Reading a predicted antibody interface, one replacement at a time

What is the most distinctive feature of this site? It is the very end of the target's chain, a greasy isoleucine that follows a cysteine just past the last helix. The target is the antitoxin Xre/MbcA/ParS-like toxin-binding domain-containing protein from Photobacterium, and the binder is an antibody Fv with a heavy and a light chain. Every structure and outcome here is a computed prediction; nothing was measured.

Target sequence: MAKSLEQANELLRSWGATIAQCNTAFPTTADQIESDTRINTLFSIQESLELLFNDAKQRQGFMTSTHKNMFDNHKPLSLIANGKLDDLIEVQRQIRSLVCI

Starting binder, heavy then light chain: VH: QVHLVQSGSELKKPGASVKVSCKASGYTETLRYIKWVRQAPGQGLEWMGWIDLEDGETAYAQGFTGRFVFSLDTSVDTAFLEISSLKTEDTGIYYCATPKITRDPSTGRPYIENTVWGRGTLVTVSS VL: QSVLTQPPSASGTPGQSVNISCSGSSSNPGILVYYWYQQLPGTAPKLLIYRDDERASGVPDRFSGSKSDTSASLAISGLRSEDEADYYCATLTLNLRSGLFGGGTKLTVL

This is the structural model for those sequences.
């Protein structure tokens, strides 16, 4: 998946991210390899969300809500926007696990 | 084509253990998870939980967190369900299943083509 | 906690339409996603509908799913004798990382 930072920002916005959250989701200290990993992880999350929800509003609602016993009681989007790669990967893992139906 | 082949029927006494196998064969590249579903005689379906075929992570539904263990042997593409300390209420058919996820060639987006089910393994627990 | 309620039985004649309801009582029903399975006598279940209204591959378009806030419905138009089966709704309960089946509906085609 050769996705750009612009495409990743569009994706974040589609989940309900503010411009500030888009900026903090990609720390200025990240090298190119880390930035590519973040982009790929975001699109992997989107693939899982599409398997779970047909509707973009449902996907946005999921990303902007808290969920009991998931995401350390944070909104998934807030964890993605905090700039910590481990938190981004953990959001991916938890959402991916929901695809088991 | 993916197939899930389950081990044969088991007849056990209360207190014993049983291990049901679920072997994946065919085009397994699309397999990610194996879920387990129980159906007691004349009853509905019960979700038991799942195992991730990539890293072995498991999750168990409420009521299945004690005596039920999912495991994996990747060398033979086989998932296992082990039930210890069998009770008569464990009698039923145990299914393994996996979603077959495919990509739309025109959009590249994933979708669930179908769910592949094993034929089920009857476990009978009787004195 | 969450219970998916289905009528225990439904019936119709060939050529008619039938709806099978599925009612949830989850604390967060607006996020629940519904699935429908068909189980023919003596066989494993088969996926009909996922993500509320999307048909699995090979499922005829006379099967359709719909959803409201707290309920889902499976519609079968042009009813045929081979549609006689048990039908289960299912959902993903997000706060438990778990699935949940309804009690099932036995459809009889008269």
């Amino acid at each position: 998946m050769a996705k750009s930072l612009e495409q990743a920002n569009e994706l974040l916005r589609s989940w309900g991210a503010t411009i500030a959250q888009c900026n903090t989701a990609f720390p200025t200290t990240a090298d190119q390899i880390e930035s590519d990993t973040r982009i790929n992880t975001l699109f992997s999350i989107q693939e899982s969300l599409e398997l779970l929800f047909n509707d973009a509003k449902q996907r946005q609602g999921f990303m902007t809500s808290t969920h009991k016993n998931m995401f350390d009681n944070h909104k998934p989007l807030s964890l993605i926007a905090n700039g910590k790669l481990d938190d981004l990967i953990e959001v991916q893992r938890q959402i991916r696990s929901l695809v088991c139906i | 084509q993916v197939h899930l082949v389950q081990s044969g029927s088991e007849l056990k006494k209360p207190g014993a253990s049983v291990k049901v196998s679920c072997k994946a064969s065919g085009y397994t590249e699309t397999l990610r998870y194996i879920k387990w579903v129980r159906q007691a005689p004349g009853q509905g379906l019960e979700w038991m939980g799942w195992i991730d075929l990539e890293d072995g992570e498991t999750a168990y539904a409420q009521g299945f967190t004690g005596r039920f263990v999912f495991s994996l042997d990747t060398s033979v593409d086989t998932a296992f369900l082990e039930i210890s300390s069998l009770k008569t209420e464990d009698t039923g058919i145990y299914y393994c299943a996996t979603p077959k996820i495919t990509r739309d060639p025109s959009t590249g987006r994933p979708y669930i083509e179908n769910t592949v089910w094993g034929r089920g393994t009857l476990v009978t627990v009787s004195s | 906690q969450s219970v998916l309620t289905q009528p225990p039985s439904a019936s119709g004649t060939p050529g008619q339409s039938v709806n099978i309801s599925c009612s949830g009582s989850s604390s967060n029903p607006g996020i629940l996603v519904y699935y429908w399975y068909q189980q023919l006598p003596g066989t494993a279940p088969k996926l009909l509908i996922y993500r509320d209204d999307e048909r699995a591959s090979g499922v005829p378009d006379r099967f359709s799913g719909s959803k409201s806030d707290t309920s889902a419905s499976l519609a079968i138009s042009g009813l045929r004798s081979e549609d006689e089966a048990d039908y289960y709704c299912a959902t993903l309960t997000l706060n438990l990382r778990s699935g949940l089946f309804g009690g099932g509906t036995k459809l009889t085609v008269l």

How does the starting binder sit on that tail? Residues are numbered straight along each chain, not by an antibody scheme. Target I101 meets heavy K35 and W47 and light Y35 and Y37. Around it, heavy R103 and R109 form salt bridges with target E47 and E50, and light R51 spans target E50 to N54. Each trial changes the parent sequence, meaning the best design so far, and its replacements are kept only if predicted binding improves.

Is binding to the target preserved in the heavy E29S, heavy T102G, heavy R109D, light L94E variant? No, it's predicted to be reduced. In CDR-H3, heavy R109 gives up its salt bridge with target E50, and D109 brings a like charge close to it, a probable cause. In CDR-L3, light E94 trades L94's packing on target F62 for a salt bridge with K68. Heavy positions 29 and 102 have no steady contact before or after.

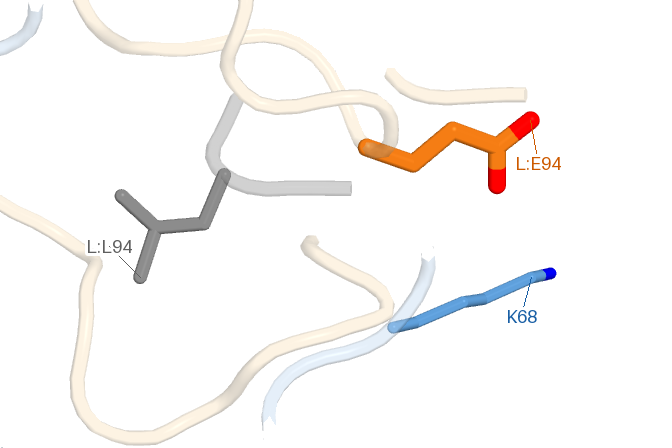
Close-up of light L94E near target K68, with the old side chain gray, the new one orange and the target blue, the old binder being laid onto the new pose. Each close-up shows one of several predicted models, with close polar atoms joined by dashes; a bond that most other predictions lack is treated as absent in the text.

If we swap in the heavy R32S, heavy Y33F, light R51L, light N95S variant, does the binder hold onto the target any differently? Yes, it is predicted to lose hold. In CDR-L2, light L51 still packs against target L51, L52 and F53, but R51's side-chain hydrogen bonds to N54 and the backbone of E50 are gone. Leucine cannot make them, which probably hurts. Heavy S32 hardly reaches target R96, heavy F33 packs as Y33 did, and light S95 loses a faint contact with K68 and N69.

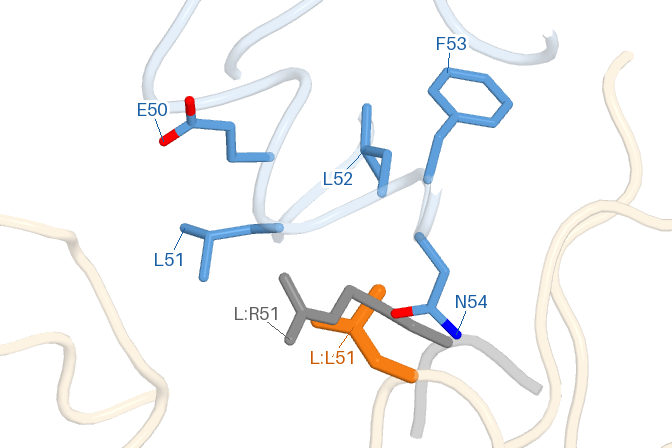
Close-up of light R51L beside target E50, L51, L52, F53 and N54.

Judge the heavy R109Q, light I31S, light R97K variant: does binding to the target drop? Yes, the prediction is that it drops. Heavy Q109 only grazes target E50, where R109 made a salt bridge. In CDR-L3, light K97 packs on target Q94, giving up R97's packing on M70 and its hydrogen bond to S97. Light position 31 lacks steady contact either way. The contacts do not show which loss matters most.

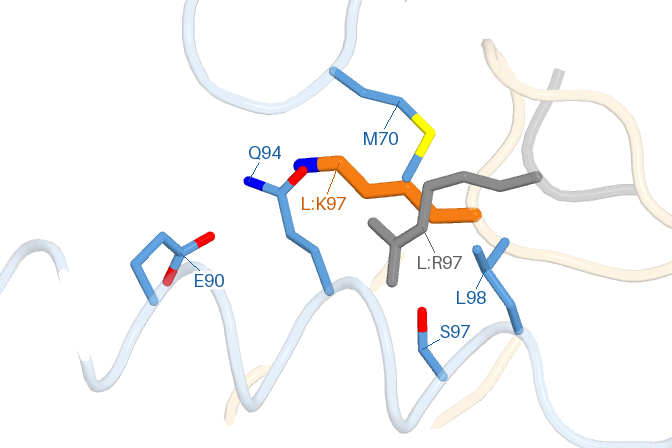
Close-up of light R97K, with target M70, E90, Q94, S97 and L98 drawn.

Do heavy P110M, light V33A, light Y50F and light R97N compromise recognition of the target? Yes, recognition is predicted to be badly compromised. The model finds no dependable pose, so there are no new contacts to read. In the parent sequence, heavy P110 packs on target E47 and L51, light V33 packs on F53, light R97 reaches M70 and S97, and light Y50 merely grazes L51. Which replacement does the damage cannot be told.

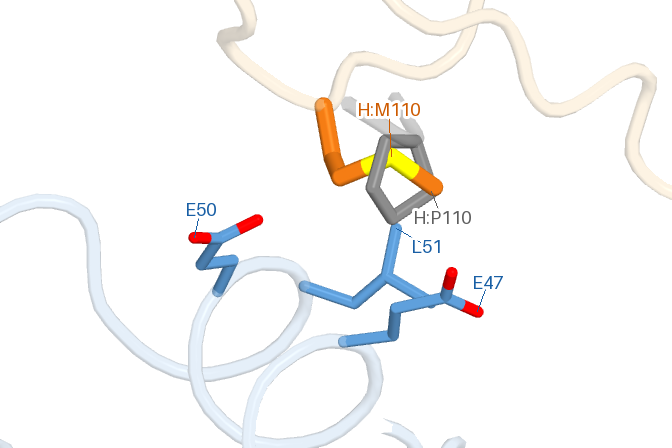
Close-up of heavy P110M near target E47, E50 and L51.

With respect to the target, would you kindly let me know whether the heavy Y33L, heavy K35F, light E54R variant is predicted to be an improvement on the parent sequence? No, a step backward. Both heavy changes lie in CDR-H1. F35 packs on target C100 and I101 but cannot replace K35's side-chain hydrogen bond to the backbone of I101, a likely part of the loss. L33 keeps Y33's contacts with S97 and C100 but not R96. Light R54 grazes target N54, just as E54 did.

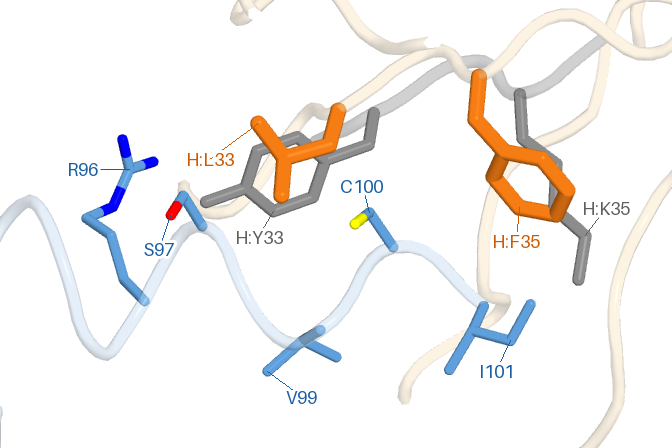
Close-up of heavy Y33L and K35F against target R96, S97, V99, C100 and I101.

Might the heavy K35R, heavy P110Y, light R97K variant be expected to bind the target more poorly? Yes, much poorer binding is expected. Yet heavy R35 keeps the hydrogen bond to the backbone of target I101 and adds one to that of C100, while heavy Y110 packs on E47, E50 and L51. Light K97 loses R97's contacts, and heavy R103, itself unchanged, loses its salt bridge with target E47. These contacts do not fully explain so large a fall.

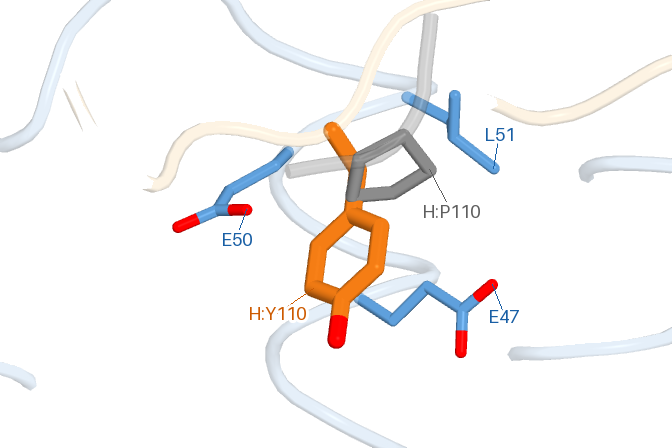
Close-up of heavy P110Y near target E47, E50 and L51.

Is binding to the target preserved in the heavy R109L, light V33P, light Y35L, light L92W variant? Preserved and improved, by prediction. In CDR-L3, light L92 touched only target L98; W92 packs on L52, L98 and I101 and hydrogen-bonds to the backbone of L98. That larger aromatic surface is a plausible reason, though no trial isolates it. Light P33 still packs on target F53 and light L35 on I101, while heavy L109 merely grazes E50 without R109's salt bridge. All four replacements enter the parent sequence.

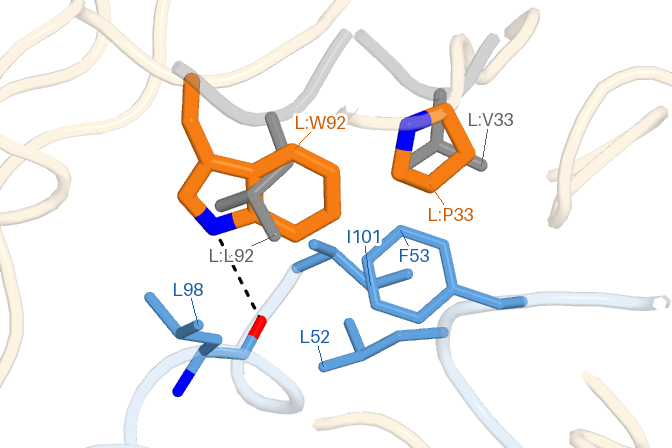
Close-up of light L92W and V33P with target L52, F53, L98 and I101.

If we swap in the heavy K35L, light P33S, light R51N variant, does the binder hold onto the target any differently? Yes, it is predicted to lose hold by a wide margin, with no trustworthy pose to inspect. At stake are heavy K35's hydrogen bond to the backbone of target I101, light P33's packing on F53, and light R51's broad contact from E50 to N54. Asparagine is probably too short to cover what arginine covers, but the three effects cannot be separated.

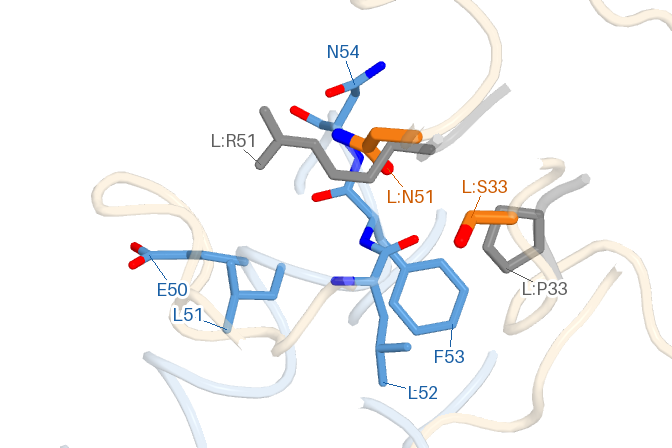
Close-up of light R51N and P33S, laid onto the earlier design's pose, with target E50, L51, L52, F53 and N54.

Judge the heavy W50T, heavy R103N, light R97G variant: does binding to the target drop? Yes, it is predicted to drop steeply. In CDR-H2, heavy W50 packs on target S97 and C100; T50 has no steady contact. In CDR-H3, heavy N103 only brushes target E47, where R103 made a salt bridge. A small side chain and an uncharged one probably cannot fill those roles. Light R97 had no steady contact in this parent sequence, and G97 just grazes target S97.

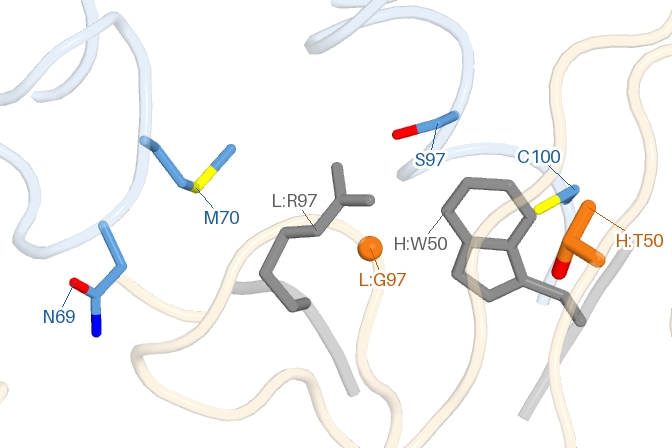
Close-up of heavy W50T and light R97G near target N69, M70, S97 and C100.

Do heavy R32K, heavy P110L, light P33L and light Y50I compromise recognition of the target? Yes, the prediction is that recognition is compromised. Heavy K32 gains a salt bridge with target E47, and heavy L110 gains a backbone hydrogen bond to E50 while still packing on E47 and L51. Light L33 leaves target F53 for L52, and light I50 loses Y50's faint touch on L51. The whole pose shifts, so the loss has no clear single source.

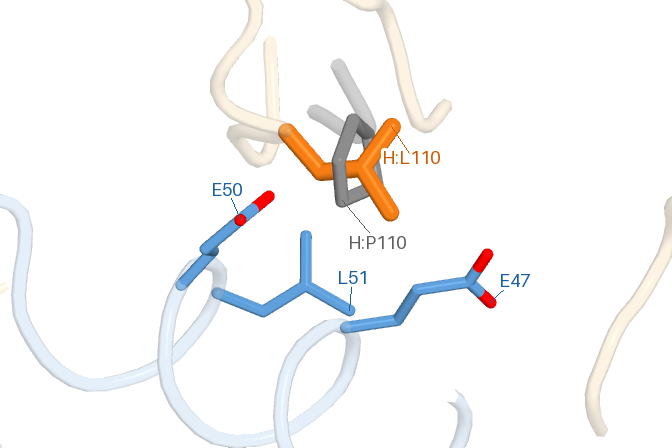
Close-up of heavy P110L beside target E47, E50 and L51.

With respect to the target, would you kindly let me know whether the heavy I101V, light L35F, light L96Q variant is predicted to be an improvement on the parent sequence? No, a step backward. Heavy V101 still packs on target L51, and light F35 still packs on I101. In CDR-L3, though, light Q96 loses L96's packing on target H67 and M70. A polar side chain probably suits greasy M70 less well, although the other replacements may contribute.

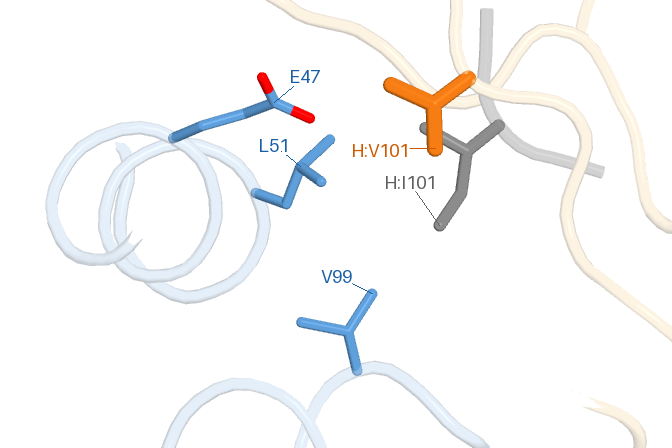
Close-up of heavy I101V with target E47, L51 and V99.

Might the heavy E29S, heavy Y33L, light E54D variant be expected to bind the target more poorly? No; it should bind better. Heavy L33 keeps only C100 of Y33's contacts with target R96, S97 and C100. Nearby, however, heavy L31 now packs on target E47 and R96, and the backbone of heavy T30 hydrogen-bonds to R96. In CDR-L2, light D54 hydrogen-bonds to target N54, which E54 only grazed; heavy S29 now grazes E47. The smaller leucine may let the loop settle closer, but credit is shared. All three replacements join the parent sequence.

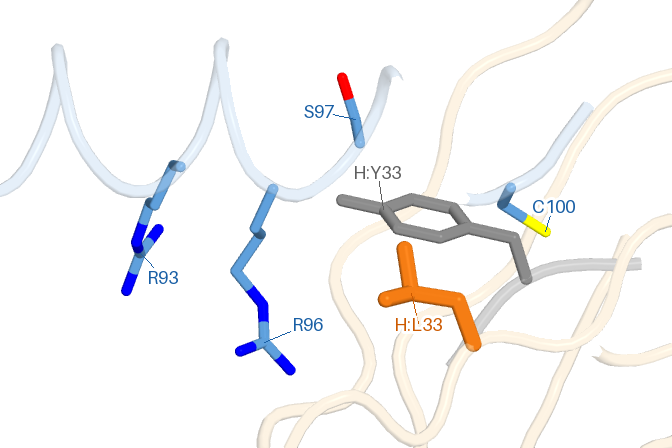
Close-up of heavy Y33L near target R93, R96, S97 and C100.

Is binding to the target preserved in the heavy P99L, heavy I101V, heavy P110L variant? No, it's predicted to be reduced. All three sit in CDR-H3 and stay in contact: L99 packs on target V99, V101 on L51, and L110 on E47 and L51. Elsewhere, heavy D55 loses its salt bridge with target R93 and light D54 its hydrogen bond to N54. Those lost polar contacts may explain the result.

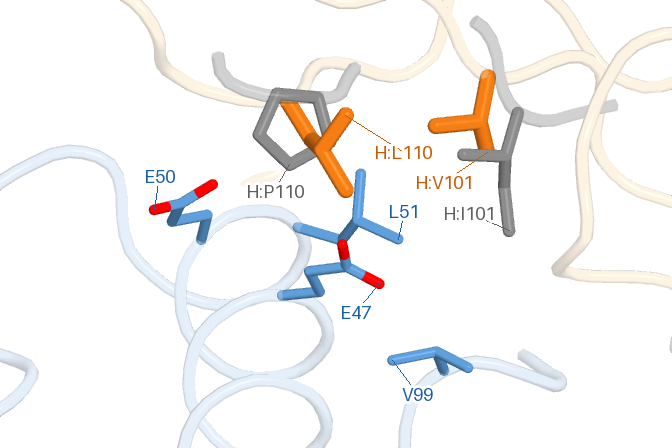
Close-up of heavy P110L and I101V with target E47, E50, L51 and V99.

If we swap in the heavy E57D, heavy T102G, light L35Y variant, does the binder hold onto the target any differently? Not really; it is predicted to stay about the same, and the parent sequence stands. In CDR-H2, heavy D57 keeps E57's negative charge and its salt bridge with target R93, which probably explains the tolerance. Light Y35 packs on target I101 as L35 did, and heavy position 102 has no steady contact either way.

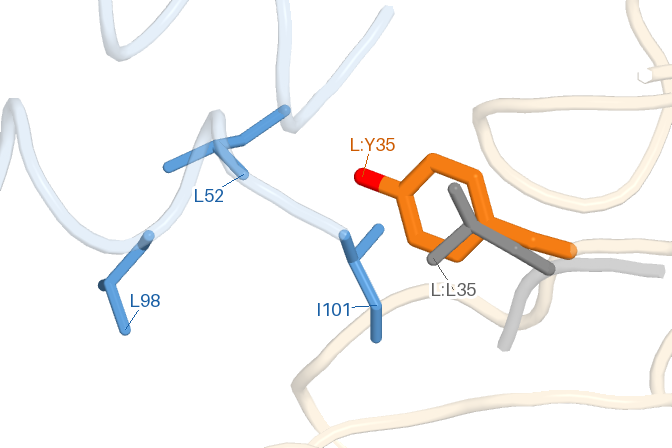
Close-up of light L35Y beside target L52, L98 and I101.

Judge the heavy I101V, heavy P110G, light D54G, light W92Y variant: does binding to the target drop? Yes, a steep drop is predicted. Heavy G110 only grazes target E50 and L51, and light G54 loses D54's hydrogen bond to N54; glycine has no side chain to offer either contact, a likely cause. Light Y92 still packs on target L52, L98 and I101 but loses W92's hydrogen bond to the backbone of L98. Heavy V101 still packs on target L51.

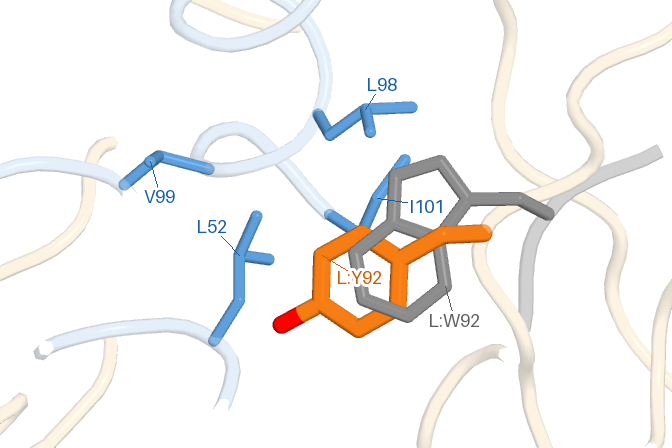
Close-up of light W92Y with target L52, L98, V99 and I101.

Do heavy L31H, heavy K35Y, heavy L109Y and light R51Y compromise recognition of the target? Yes, recognition is predicted to be severely compromised. Heavy Y35 still packs on target C100 and I101 but loses K35's hydrogen bond to the backbone of I101. Light Y51 keeps L51 and L52 but loses R51's packing on F53 and N54 and its hydrogen bond to the backbone of E50. Losing both hydrogen bonds is the likeliest reason. Heavy H31 trades target E47 for V99, and heavy Y109 packs on E50.

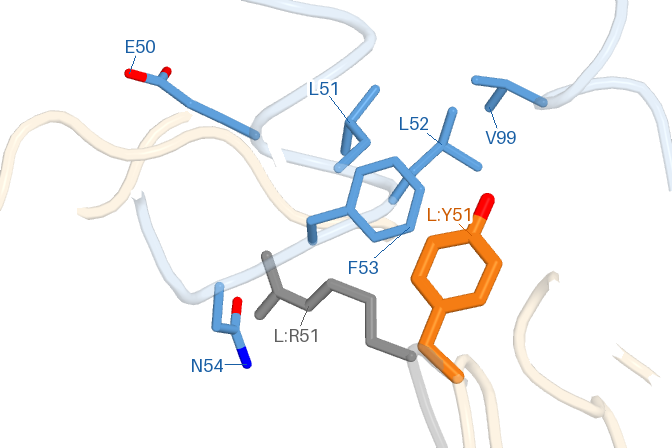
Close-up of light R51Y near target E50, L51, L52, F53, N54 and V99.

With respect to the target, would you kindly let me know whether the heavy E57G, heavy Y111H, heavy I112A variant is predicted to be an improvement on the parent sequence? No, a large step backward. Heavy G57 has no charge and no steady contact, so E57's salt bridge with target R93 disappears, the clearest likely cause. Heavy H111 and A112 still graze target L51, as Y111 and I112 did.

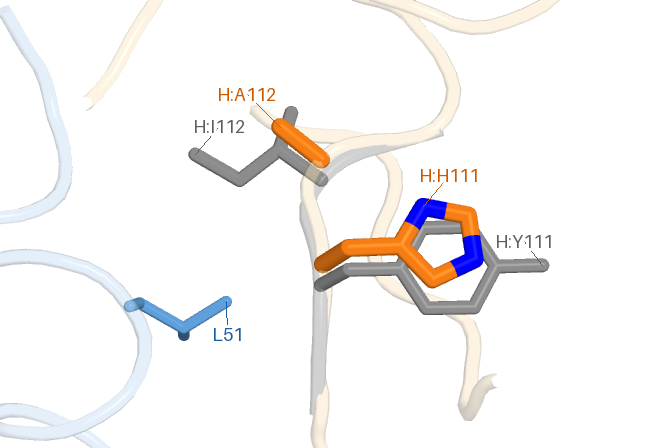
Close-up of heavy I112A and Y111H near target L51.

Might the heavy L31I, heavy Y111H, light R97L variant be expected to bind the target more poorly? No; binding should be similar, so the parent sequence stays. Heavy I31 packs on target R96 and V99, where L31 packed on E47 and R96; the two side chains are alike in size and greasiness, which probably helps. Heavy H111 grazes target L51 as before, and light L97 packs on M70, where R97 barely met Q94.

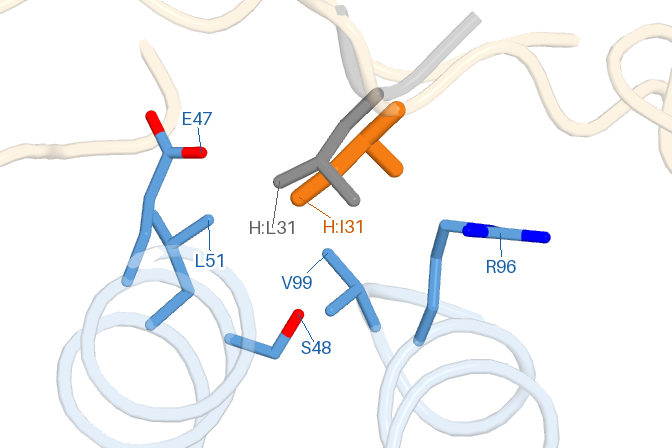
Close-up of heavy L31I with target E47, S48, L51, R96 and V99.

Which design comes out best overall? It is the parent sequence that took in heavy E29S, heavy Y33L and light E54D, on top of heavy R109L, light V33P, light Y35L and light L92W. It is predicted to bind better than the starting binder, with moderate confidence in its interface.

Final binder, heavy then light chain: VH: QVHLVQSGSELKKPGASVKVSCKASGYTSTLRLIKWVRQAPGQGLEWMGWIDLEDGETAYAQGFTGRFVFSLDTSVDTAFLEISSLKTEDTGIYYCATPKITRDPSTGLPYIENTVWGRGTLVTVSS VL: QSVLTQPPSASGTPGQSVNISCSGSSSNPGILPYLWYQQLPGTAPKLLIYRDDDRASGVPDRFSGSKSDTSASLAISGLRSEDEADYYCATWTLNLRSGLFGGGTKLTVL

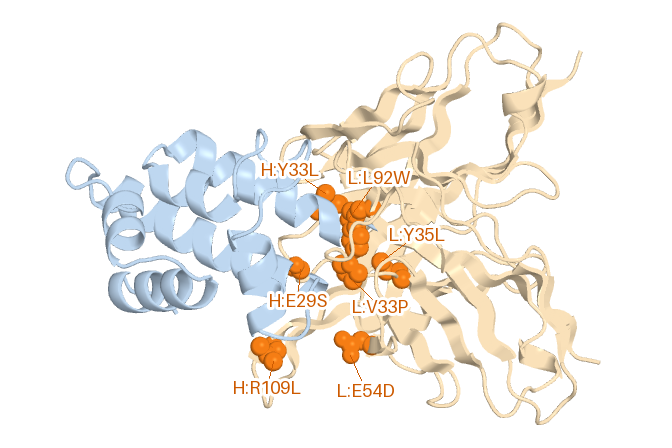
The whole final complex, target pale blue and binder pale orange, with the side chains that differ from the start as orange spheres.

What, then, does this target want from a binder? For the tail, the predictions favor a lysine at heavy 35, hydrogen-bonding to the backbone of target I101: phenylalanine, arginine, leucine and tyrosine all came with losses, always in company. Light 35 should be greasy or aromatic; leucine and tyrosine both serve. A tryptophan at light 92 and another at heavy 50 give broad packing around the tail.

What about the charged and polar spots? The predictions favor arginine at light 51, since leucine, asparagine and tyrosine all accompanied losses, and an acid at heavy 57 to pair with target R93. Arginine at heavy 103 facing target E47 and aspartate at light 54 facing N54 also look useful, on thinner evidence. Heavy 109 needs no charge: leucine sits in the best design, while aspartate, glutamine and tyrosine came with losses.

And what is best avoided? Keep acids away from target E50, and be wary of changing the proline at heavy 110, where methionine, tyrosine, leucine and glycine all appeared in weaker variants. Leucine at heavy 33 fared badly beside K35F but well beside E29S and light E54D, so its value may depend on its neighbors. Because nearly every trial mixed several replacements, these are leanings to test, not rules.